# Tuning a nanobody against a hexapeptide-repeat transferase

The binder covers a patch of helix, strands and loops on a hexapeptide-repeat transferase from Flavobacterium urumqiense. It is a nanobody of 122 residues, numbered sequentially along the chain rather than by an antibody scheme.

Target sequence: MVLDRLLFIIYGVELMSFSVNVKHLSMTHPGGVLLGGNGIYSEGRVVIMSGVKFGGKSPSDPLYKEKHQIQRVFELGDNVVIGTSSVVLGPITICDNVTIAAMSLVNKSITEPGIYAGIPAKKLSDKITYEWL

Starting binder: QVQLVESGGGLVQAGGSLRLSCAASGLTFGISTMGWFRQAPGKEREFVAAIVDDDTTAYADSVKGRFTISRDNSKNTQYLQMNSLKPEDTAVYYCAAGRGWGLFRASRYDYWGQGTQVTVSS

Predicted starting complex, target first:
């Protein structure tokens, strides 16, 4: 609780640490990151770049309410990279080996590895990269 | 208590179709992914298809375009429609349930059915 507020004051990162359960989280440039929507879960490696926002699609959606209560709105695989200034709206699942390019909107689950971009994000390539880890 | 019961397996000629069903009961809080795996004799269990909470699907390359996963939430049942079957599709097919990520890895699924045999004759 105290550490969460220090992160916001010093780095401009908004999160509730009790709702962020990522085994290997990297935020090299954390400025402007919002980890909202109550629950980011991963047992793998996740890279969240500057300005990335996590949020809920609709507070009245029964699925969102259910996932919110168990702090699992966002379920992320291993080697998930979310590029600068992208927005992720849950509840969603992102499988292993997904790279989201900068300035993208992810509002639907991603179940195929690859590179995604756009508003809304669409698959650009089947290529799997580890360069950001 | 979560139970998954597969049905719809059997013997079919190459080029034929089968529809597998998986009836689920007792699904617990946080179960968001339903999937199908298969295991041929002498081989490891391999991913076939999965469907997540928002009905987004995933398929193994070997079945893409031929198999379709779907579900009916009113019946707590998921289905695997298998078209254009080949002899190499012969296996025991398992229904699985788990959390929403790690779709392709059997170790990420918490609950499993007992399996249903699918045999595709040439």
């Amino acid at each position: 609780m105290v550490l969460d507020r220090l992160l916001f004051i010093i780095y401009g990162v908004e999160l509730m640490s009790f709702s962020v359960n990522v085994k290997h989280l990297s935020m090299t440039h954390p400025g402007g990151v919002l980890l909202g929507g109550n629950g980011i879960y991963s047992e793998g490696r996740v890279v969240i770049m500057s300005g990335v926002k996590f949020g809920g699609k609709s507070p009245s959606d029964p699925l969102y309410k259910e996932k919110h209560q168990i702090q699992r709105v966002f379920e992320l695989g291993d080697n998930v990279v979310i590029g600068t200034s992208s927005v992720v709206l849950g509840p969603i699942t992102i499988c292993d080996n997904v790279t989201i390019a900068a300035m993208s909107l992810v509002n639907k689950s991603i179940t195929e590895p690859g590179i995604y971009a756009g508003i809304p994000a669409k698959k650009l390539s089947d290529k799997i990269t580890y360069e950001w880890l | 208590q979560v139970q998954l019961v597969e049905s719809g397996g059997g013997l079919v000629q190459a080029g034929g179709s089968l529809r597998l069903s998986c009836a689920a009961s007792g699904l617990t809080f946080g179960i968001s992914t339903m999937g199908w795996f298969r295991q041929a004799p002498g081989k490891e269990r391999e991913f076939v298809a999965a469907i997540v909470d928002d009905d987004t699907t995933a398929y193994a390359d070997s079945v893409k375009g031929r198999f379709t996963i779907s579900r009916d939430n009113s019946k707590n049942t998921q289905y695997l429609q298998m078209n254009s079957l080949k002899p190499e599709d012969t296996a025991v097919y398992y229904c699985a349930a788990g959390r929403g990520w790690g779709l392709f890895r059997a170790s990420r699924y918490d609950y499993w059915g007992q399996g249903t045999q699918v045999t595709v004759s040439s």

The binder's CDR2 lies along target residues T93, S109 and T111. Its CDR3 reaches the target's E43, E75, C95 and D96, while CDR1 meets the helix bearing E66 and I70.

Every structure and outcome here comes from computation, with nothing measured at the bench. Each design adds mutations to the incumbent, the best binder so far, and is compared with it. Mutated residues always belong to the binder, and their contact partners to the target.

## 1. V52→R and T57→Q

In CDR2, V52 rests against the target's T93 and T111, and the backbone of T57 hydrogen-bonds to T111.

For binding to the target, this pair is predicted to be strongly detrimental. No reliable pose emerges, so there are no new contacts to read. A long, charged arginine may fit poorly where valine sat, but either mutation could be responsible. The starting binder remains the incumbent.

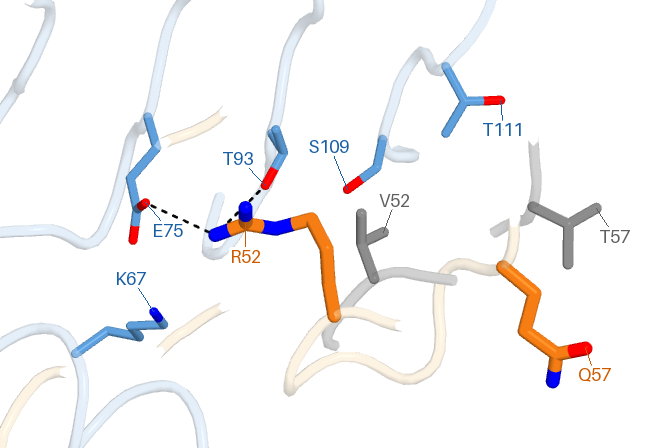
V52→R and T57→Q near target T93, S109 and T111, with old side chains in gray, new ones in orange and target residues in blue. Here and below, any dashes link polar atoms that lie close in one sampled model; the description keeps to bonds found in a majority of the models.

## 2. F29→H, R99→K and F104→R

F29 in CDR1 touches the target's E66 and I70. In CDR3, R99 lies against the similarly charged R72, and F104 against P113.

If we introduce all three, what we see is tighter predicted binding. H29 keeps I70, K99 stays near R72, and R104 hydrogen-bonds to the backbone of T111. The binder's S32 and G100 also gain hydrogen bonds to target E75. These polar contacts may explain the gain, though no single mutation can be credited. This design becomes the incumbent.

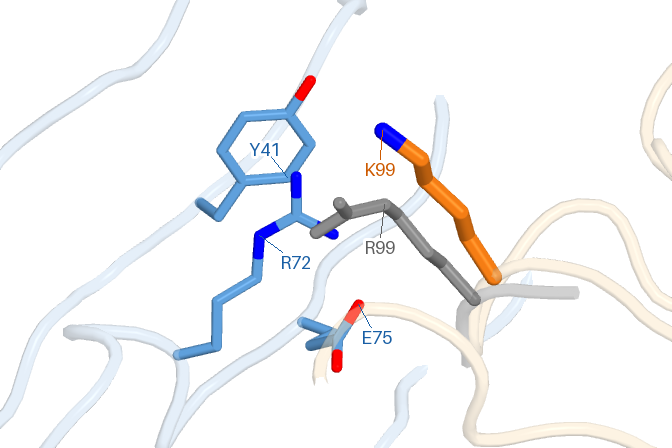
R99→K with target Y41, R72 and E75.

## 3. D54→N

D54 in CDR2 hydrogen-bonds to both the side chain and the backbone of the target's S109.

The D54→N variant is predicted to lose a great deal of affinity, and it yields no trustworthy pose. Asparagine is nearly the same size as aspartate, but it drops the charge and replaces an accepting oxygen with a donor group. The site probably depends on the carboxylate itself. D54 stays.

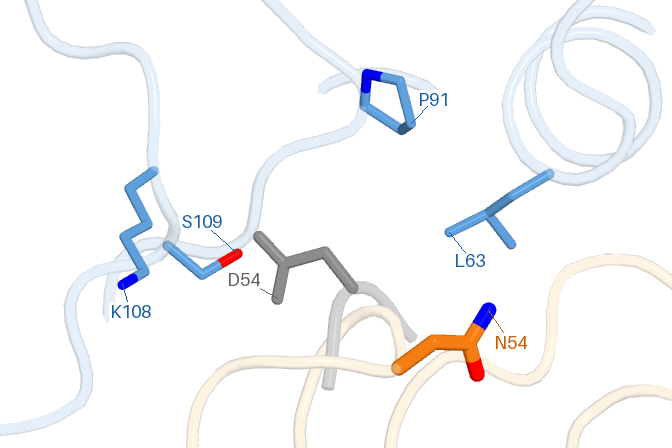
D54→N with target L63, P91, K108 and S109.

## 4. T57→A, G102→R and L103→W

T57 bonds through its backbone to target T111. In CDR3, G102 only grazes D96, while L103 sits on C95 and T111.

For binding, this combination is predicted to be very harmful. Yet A57 keeps the backbone bond, R102 forms a salt bridge with D96, and W103 adds T93. Elsewhere, the binder's V52 loses T93, and S32 and R104 lose hydrogen bonds. The larger side chains may displace their neighbours, but the cause is not isolated. The incumbent stands.

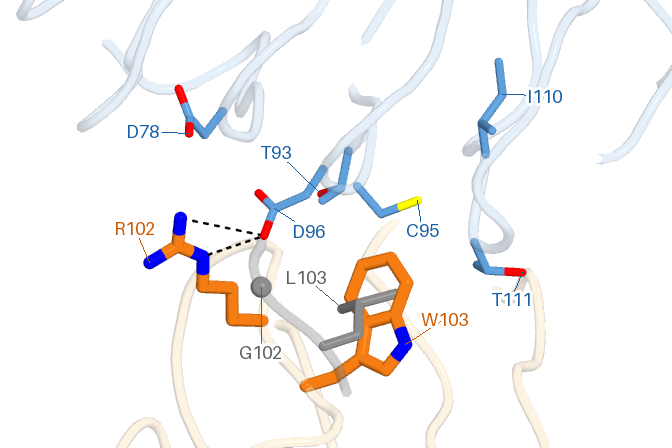
L103→W and G102→R with target T93, C95, D96 and T111.

## 5. V52→F, W101→F and Y109→L

V52 touches target T93, and W101 in CDR3 spreads across Y41, E43, L76 and G77. The binder's Y109 has no stable partner.

With these mutations, we see looser predicted binding. F52 reaches T93 and T111, but neither F101 nor L109 holds the target, and the binder's T57 and G100 lose backbone hydrogen bonds. Extra bulk at 52 or lost contact at 101 could be shifting the loops. None is kept.

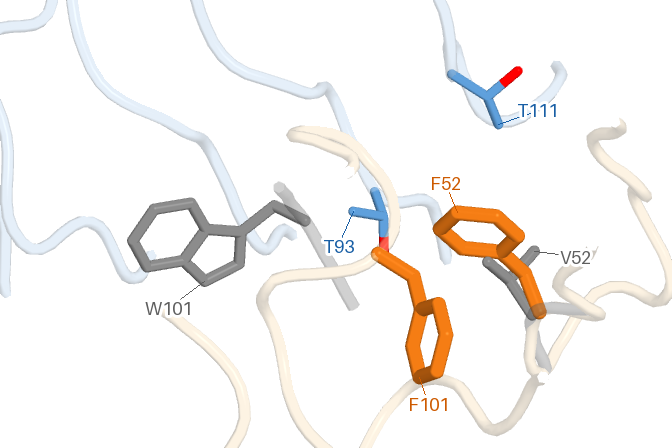
W101→F and V52→F with target T93 and T111, the old binder laid onto the new pose.

## 6. D53→V, G100→H and G102→N

D53 in CDR2 touches target L63 and forms a salt bridge with K67. The backbone of G100 bonds to E75 and T93, and G102 brushes D96.

This variant loses affinity in the prediction. V53 settles against L63, K67, P91 and I92, and N102 hydrogen-bonds to D96. However, the backbone bonds at 100 vanish, as does the salt bridge from binder R105 to D96. Replacing the glycines may deny CDR3 a shape it needs. The incumbent is unchanged.

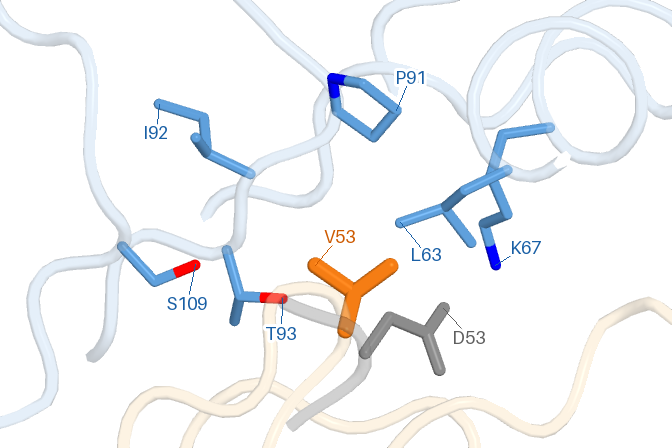
D53→V with target L63, K67, P91 and I92.

## 7. D54→H, T56→I and G100→P

D54 bonds to target S109, T56 lies along K108, S109 and T111, and G100 bonds to E75 and T93.

For binding to the target, the set is computed to be severely detrimental, with no dependable pose. Losing the aspartate could suffice, as design 3 suggests. Proline also lacks the backbone NH that glycine can donate. All three are discarded.

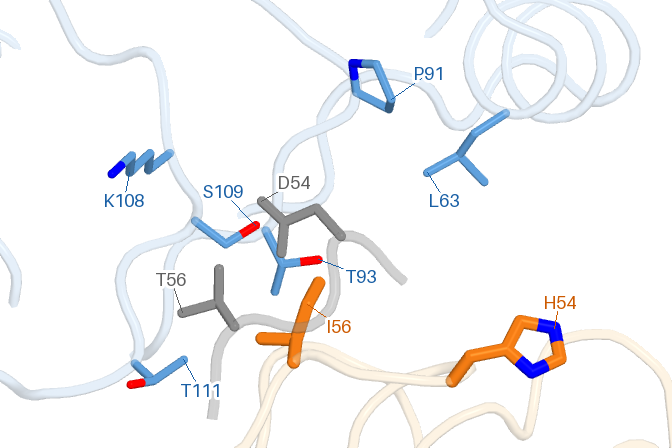
T56→I and D54→H with target K108, S109 and T111.

## 8. L103→F

L103 lies against the target's C95 and T111.

If we introduce L103→F, what we see is much tighter predicted binding. F103 keeps both partners and adds T93. The binder's D53 gives up its salt bridge to K67, instead touching I92 and bonding to T93 and S109. A flat, rigid ring probably covers this patch better than leucine does. Tryptophan reached the same residues in design 4, but it is larger and came with other mutations. This is the new incumbent.

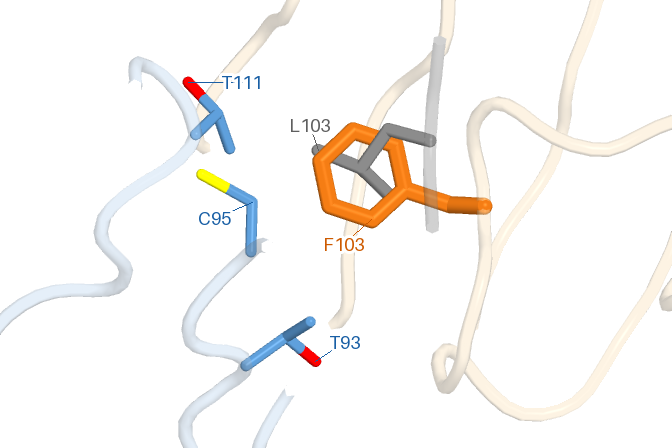
L103→F with target T93, C95 and T111.

## 9. H29→Y and G30→N

In CDR1, H29 now touches target E66, while G30 skims E66, K67 and I70.

The variant is expected to lose much of its affinity. Y29 still meets E66, N30 rests on I70, and binder D53 regains its salt bridge to K67. These contacts do not explain the drop, and the incumbent holds.

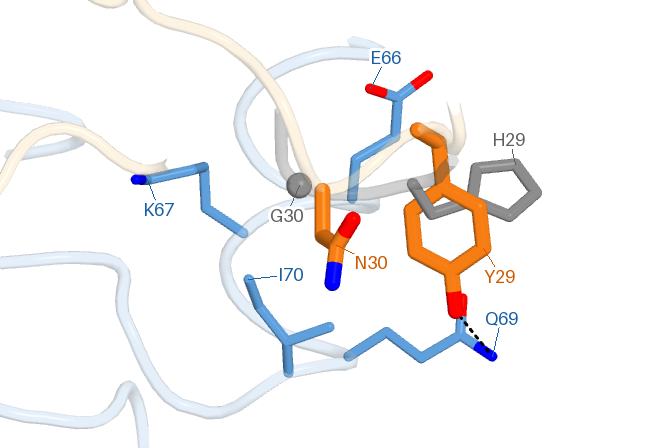
H29→Y and G30→N with target E66, K67 and I70.

## 10. T56→E and R108→L

T56 contacts target S109 and T111. The binder's R108, in CDR3, forms a salt bridge with E43.

For binding, these mutations are predicted to be highly unfavorable. E56 contacts the target's K108 and S109 but leaves T111, and L108 finds no lasting partner. Binder D53 also loses I92 and its bond to S109. The missing salt bridge and the disturbed CDR2 could each contribute. Neither mutation is retained.

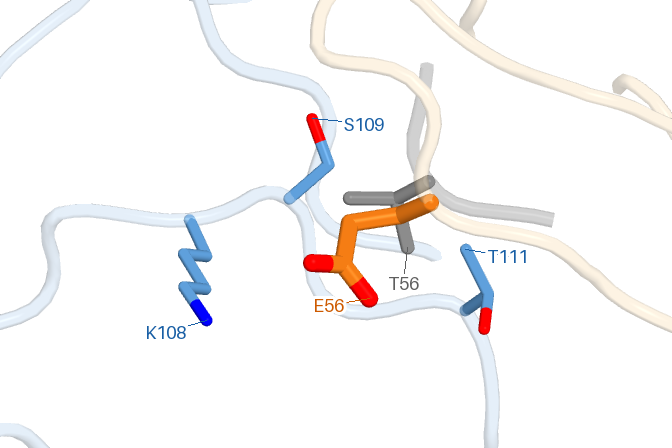
T56→E with target K108, S109 and T111.

## 11. G30→S, D54→W and W101→F

G30 lies lightly against the target helix, and D54 bonds to S109. W101 covers Y41, S42, E43, L76 and G77, bonding to the backbone of L76.

Introducing these gives far looser predicted binding. S30 touches I70, and F101 keeps part of its patch and bonds to E75 through its backbone. W54 abandons S109 for L63, and binder R105 loses D96. Removing the aspartate is again a likely contributor. The incumbent stays.

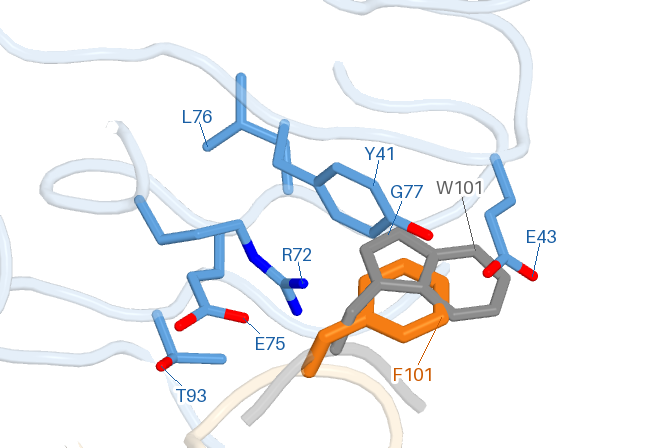
W101→F with target Y41, E43, E75 and L76.

## 12. G30→Y and R104→K

G30 makes only glancing contact with target E66, K67 and I70, while R104 bonds to the backbone of T111.

This variant suffers a large predicted loss of affinity. Y30 presses against the same helix residues, but K104 loses the hydrogen bond and merely brushes E112. Binder V52 and T56 both lose T111. Tyrosine may push the binder out of position, or lysine may lack arginine's reach. Both are dropped.

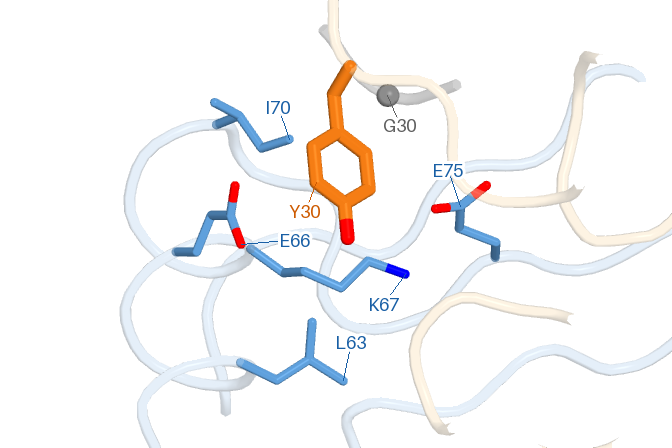
G30→Y with target E66, K67 and I70, the old binder laid onto the new pose.

## 13. V52→T

V52 sits against the target's T93 and T111.

For binding to the target, V52→T is predicted to be strongly detrimental. T52 leaves both partners and only grazes S109, while neighbouring D53 loses I92, T93 and S109. New salt bridges elsewhere do not compensate. Threonine has valine's shape with a hydroxyl replacing a methyl, so this spot probably wants a small nonpolar group. V52 remains.

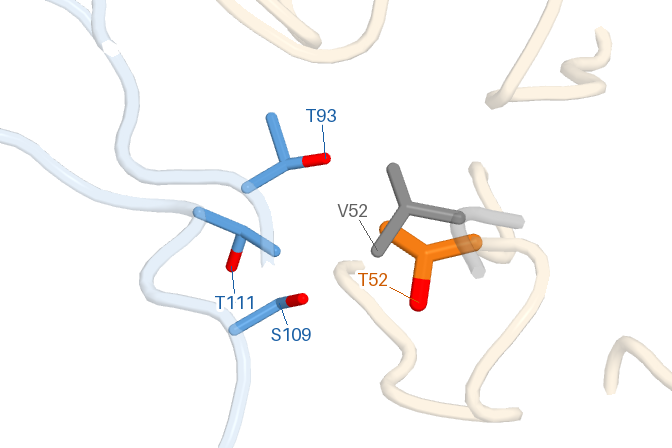
V52→T with target T93, S109 and T111.

## 14. F103→M

F103 covers target T93, C95 and T111.

If we introduce F103→M, what we see is much looser predicted binding. M103 retains only T111, and the binder's V52 and D53 lose contacts too. Methionine is hydrophobic but flexible, which suggests that the ring's shape matters and may also steady CDR2. Phenylalanine stays.

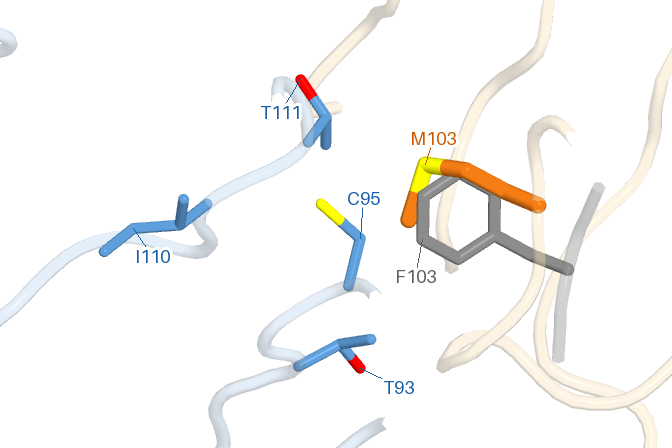
F103→M with target T93, C95 and T111.

## 15. R105→L

R105 in CDR3 forms a salt bridge with the target's D96.

The R105→L variant loses affinity sharply in the model. L105 makes no persistent contact, and binder W101 slips off S42. Leucine cannot pair with a carboxylate, so the missing salt bridge is the likely cause. R105 is kept.

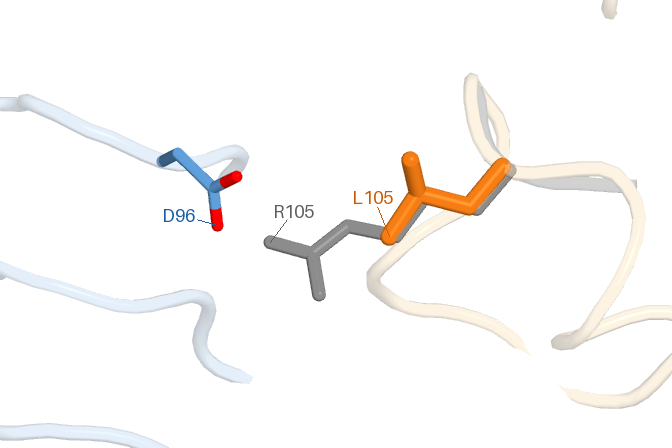
R105→L with target D96.

## 16. D53→V and W101→E

D53 touches target L63 and I92 and bonds to T93 and S109. W101 spans Y41, S42, E43, L76 and G77.

For binding to the target, this pair is predicted to be beneficial. V53 nestles against P91 and I92, a nonpolar patch suited to valine. E101 lies along Y41, S42, E43 and E75, bonding to the backbone of E43 and, through its own backbone, to E75. Binder G30 gains a backbone bond to K67. These gains apparently outweigh placing a negative charge beside E43.

D53→V also appeared in design 6, which fared worse, so context seems to matter and neither mutation gets sole credit. This design becomes the incumbent.

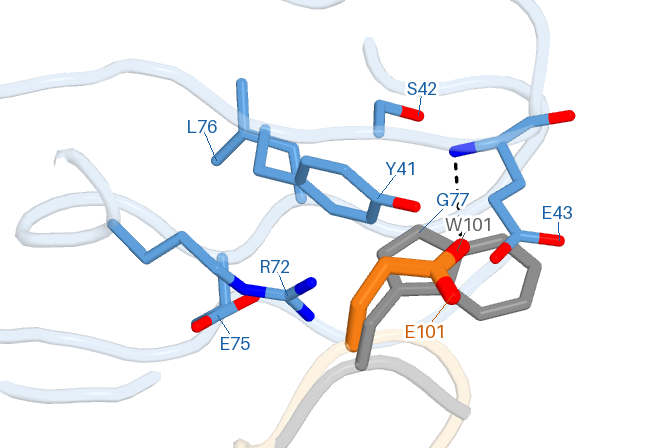
W101→E with target Y41, S42, E43 and E75.

## What this target wants from a binder

Design 16 is the best overall, with a confidently modelled interface and far stronger predicted binding than the start. It carries F29→H, D53→V, R99→K, W101→E, L103→F and F104→R.

Final binder: QVQLVESGGGLVQAGGSLRLSCAASGLTHGISTMGWFRQAPGKEREFVAAIVVDDTTAYADSVKGRFTISRDNSKNTQYLQMNSLKPEDTAVYYCAAGKGEGFRRASRYDYWGQGTQVTVSS

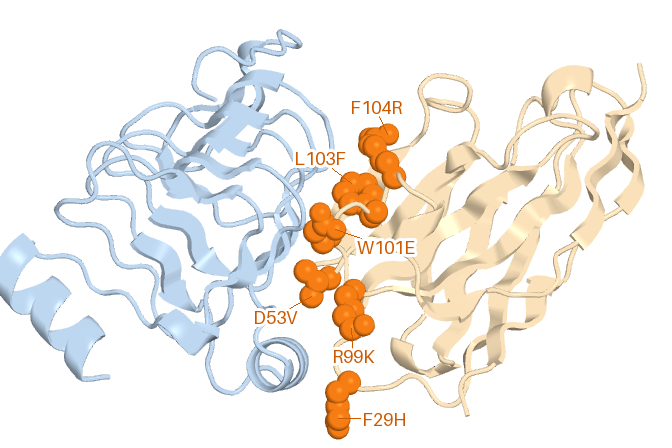
The final complex, with the target in pale blue, the binder in pale orange and side chains that differ from the start as orange spheres.

The predictions favor close nonpolar coverage of the target's T93, C95 and T111, supplied by valine at binder position 52 and phenylalanine at 103. They also favor aspartate at 54 for target S109 and arginine at 105 for target D96. Single mutations support each of these choices.

Evidence from combined mutations is less direct. It favors valine at binder position 53 against P91 and I92, together with glutamate at 101 bonding to the backbone of E43. It also supports arginine at 104 for the backbone of T111, and at 108 for E43.

The predictions argue against a polar or bulky residue at binder position 52, a flexible chain at 103, and any loss of charge at 54 or 105. Glycines 30, 100 and 102 seem best left alone, although they were never changed singly. Finally, they give little reason to chase extra salt bridges: the one between binder D53 and target K67 returns in several designs with much weaker predicted binding.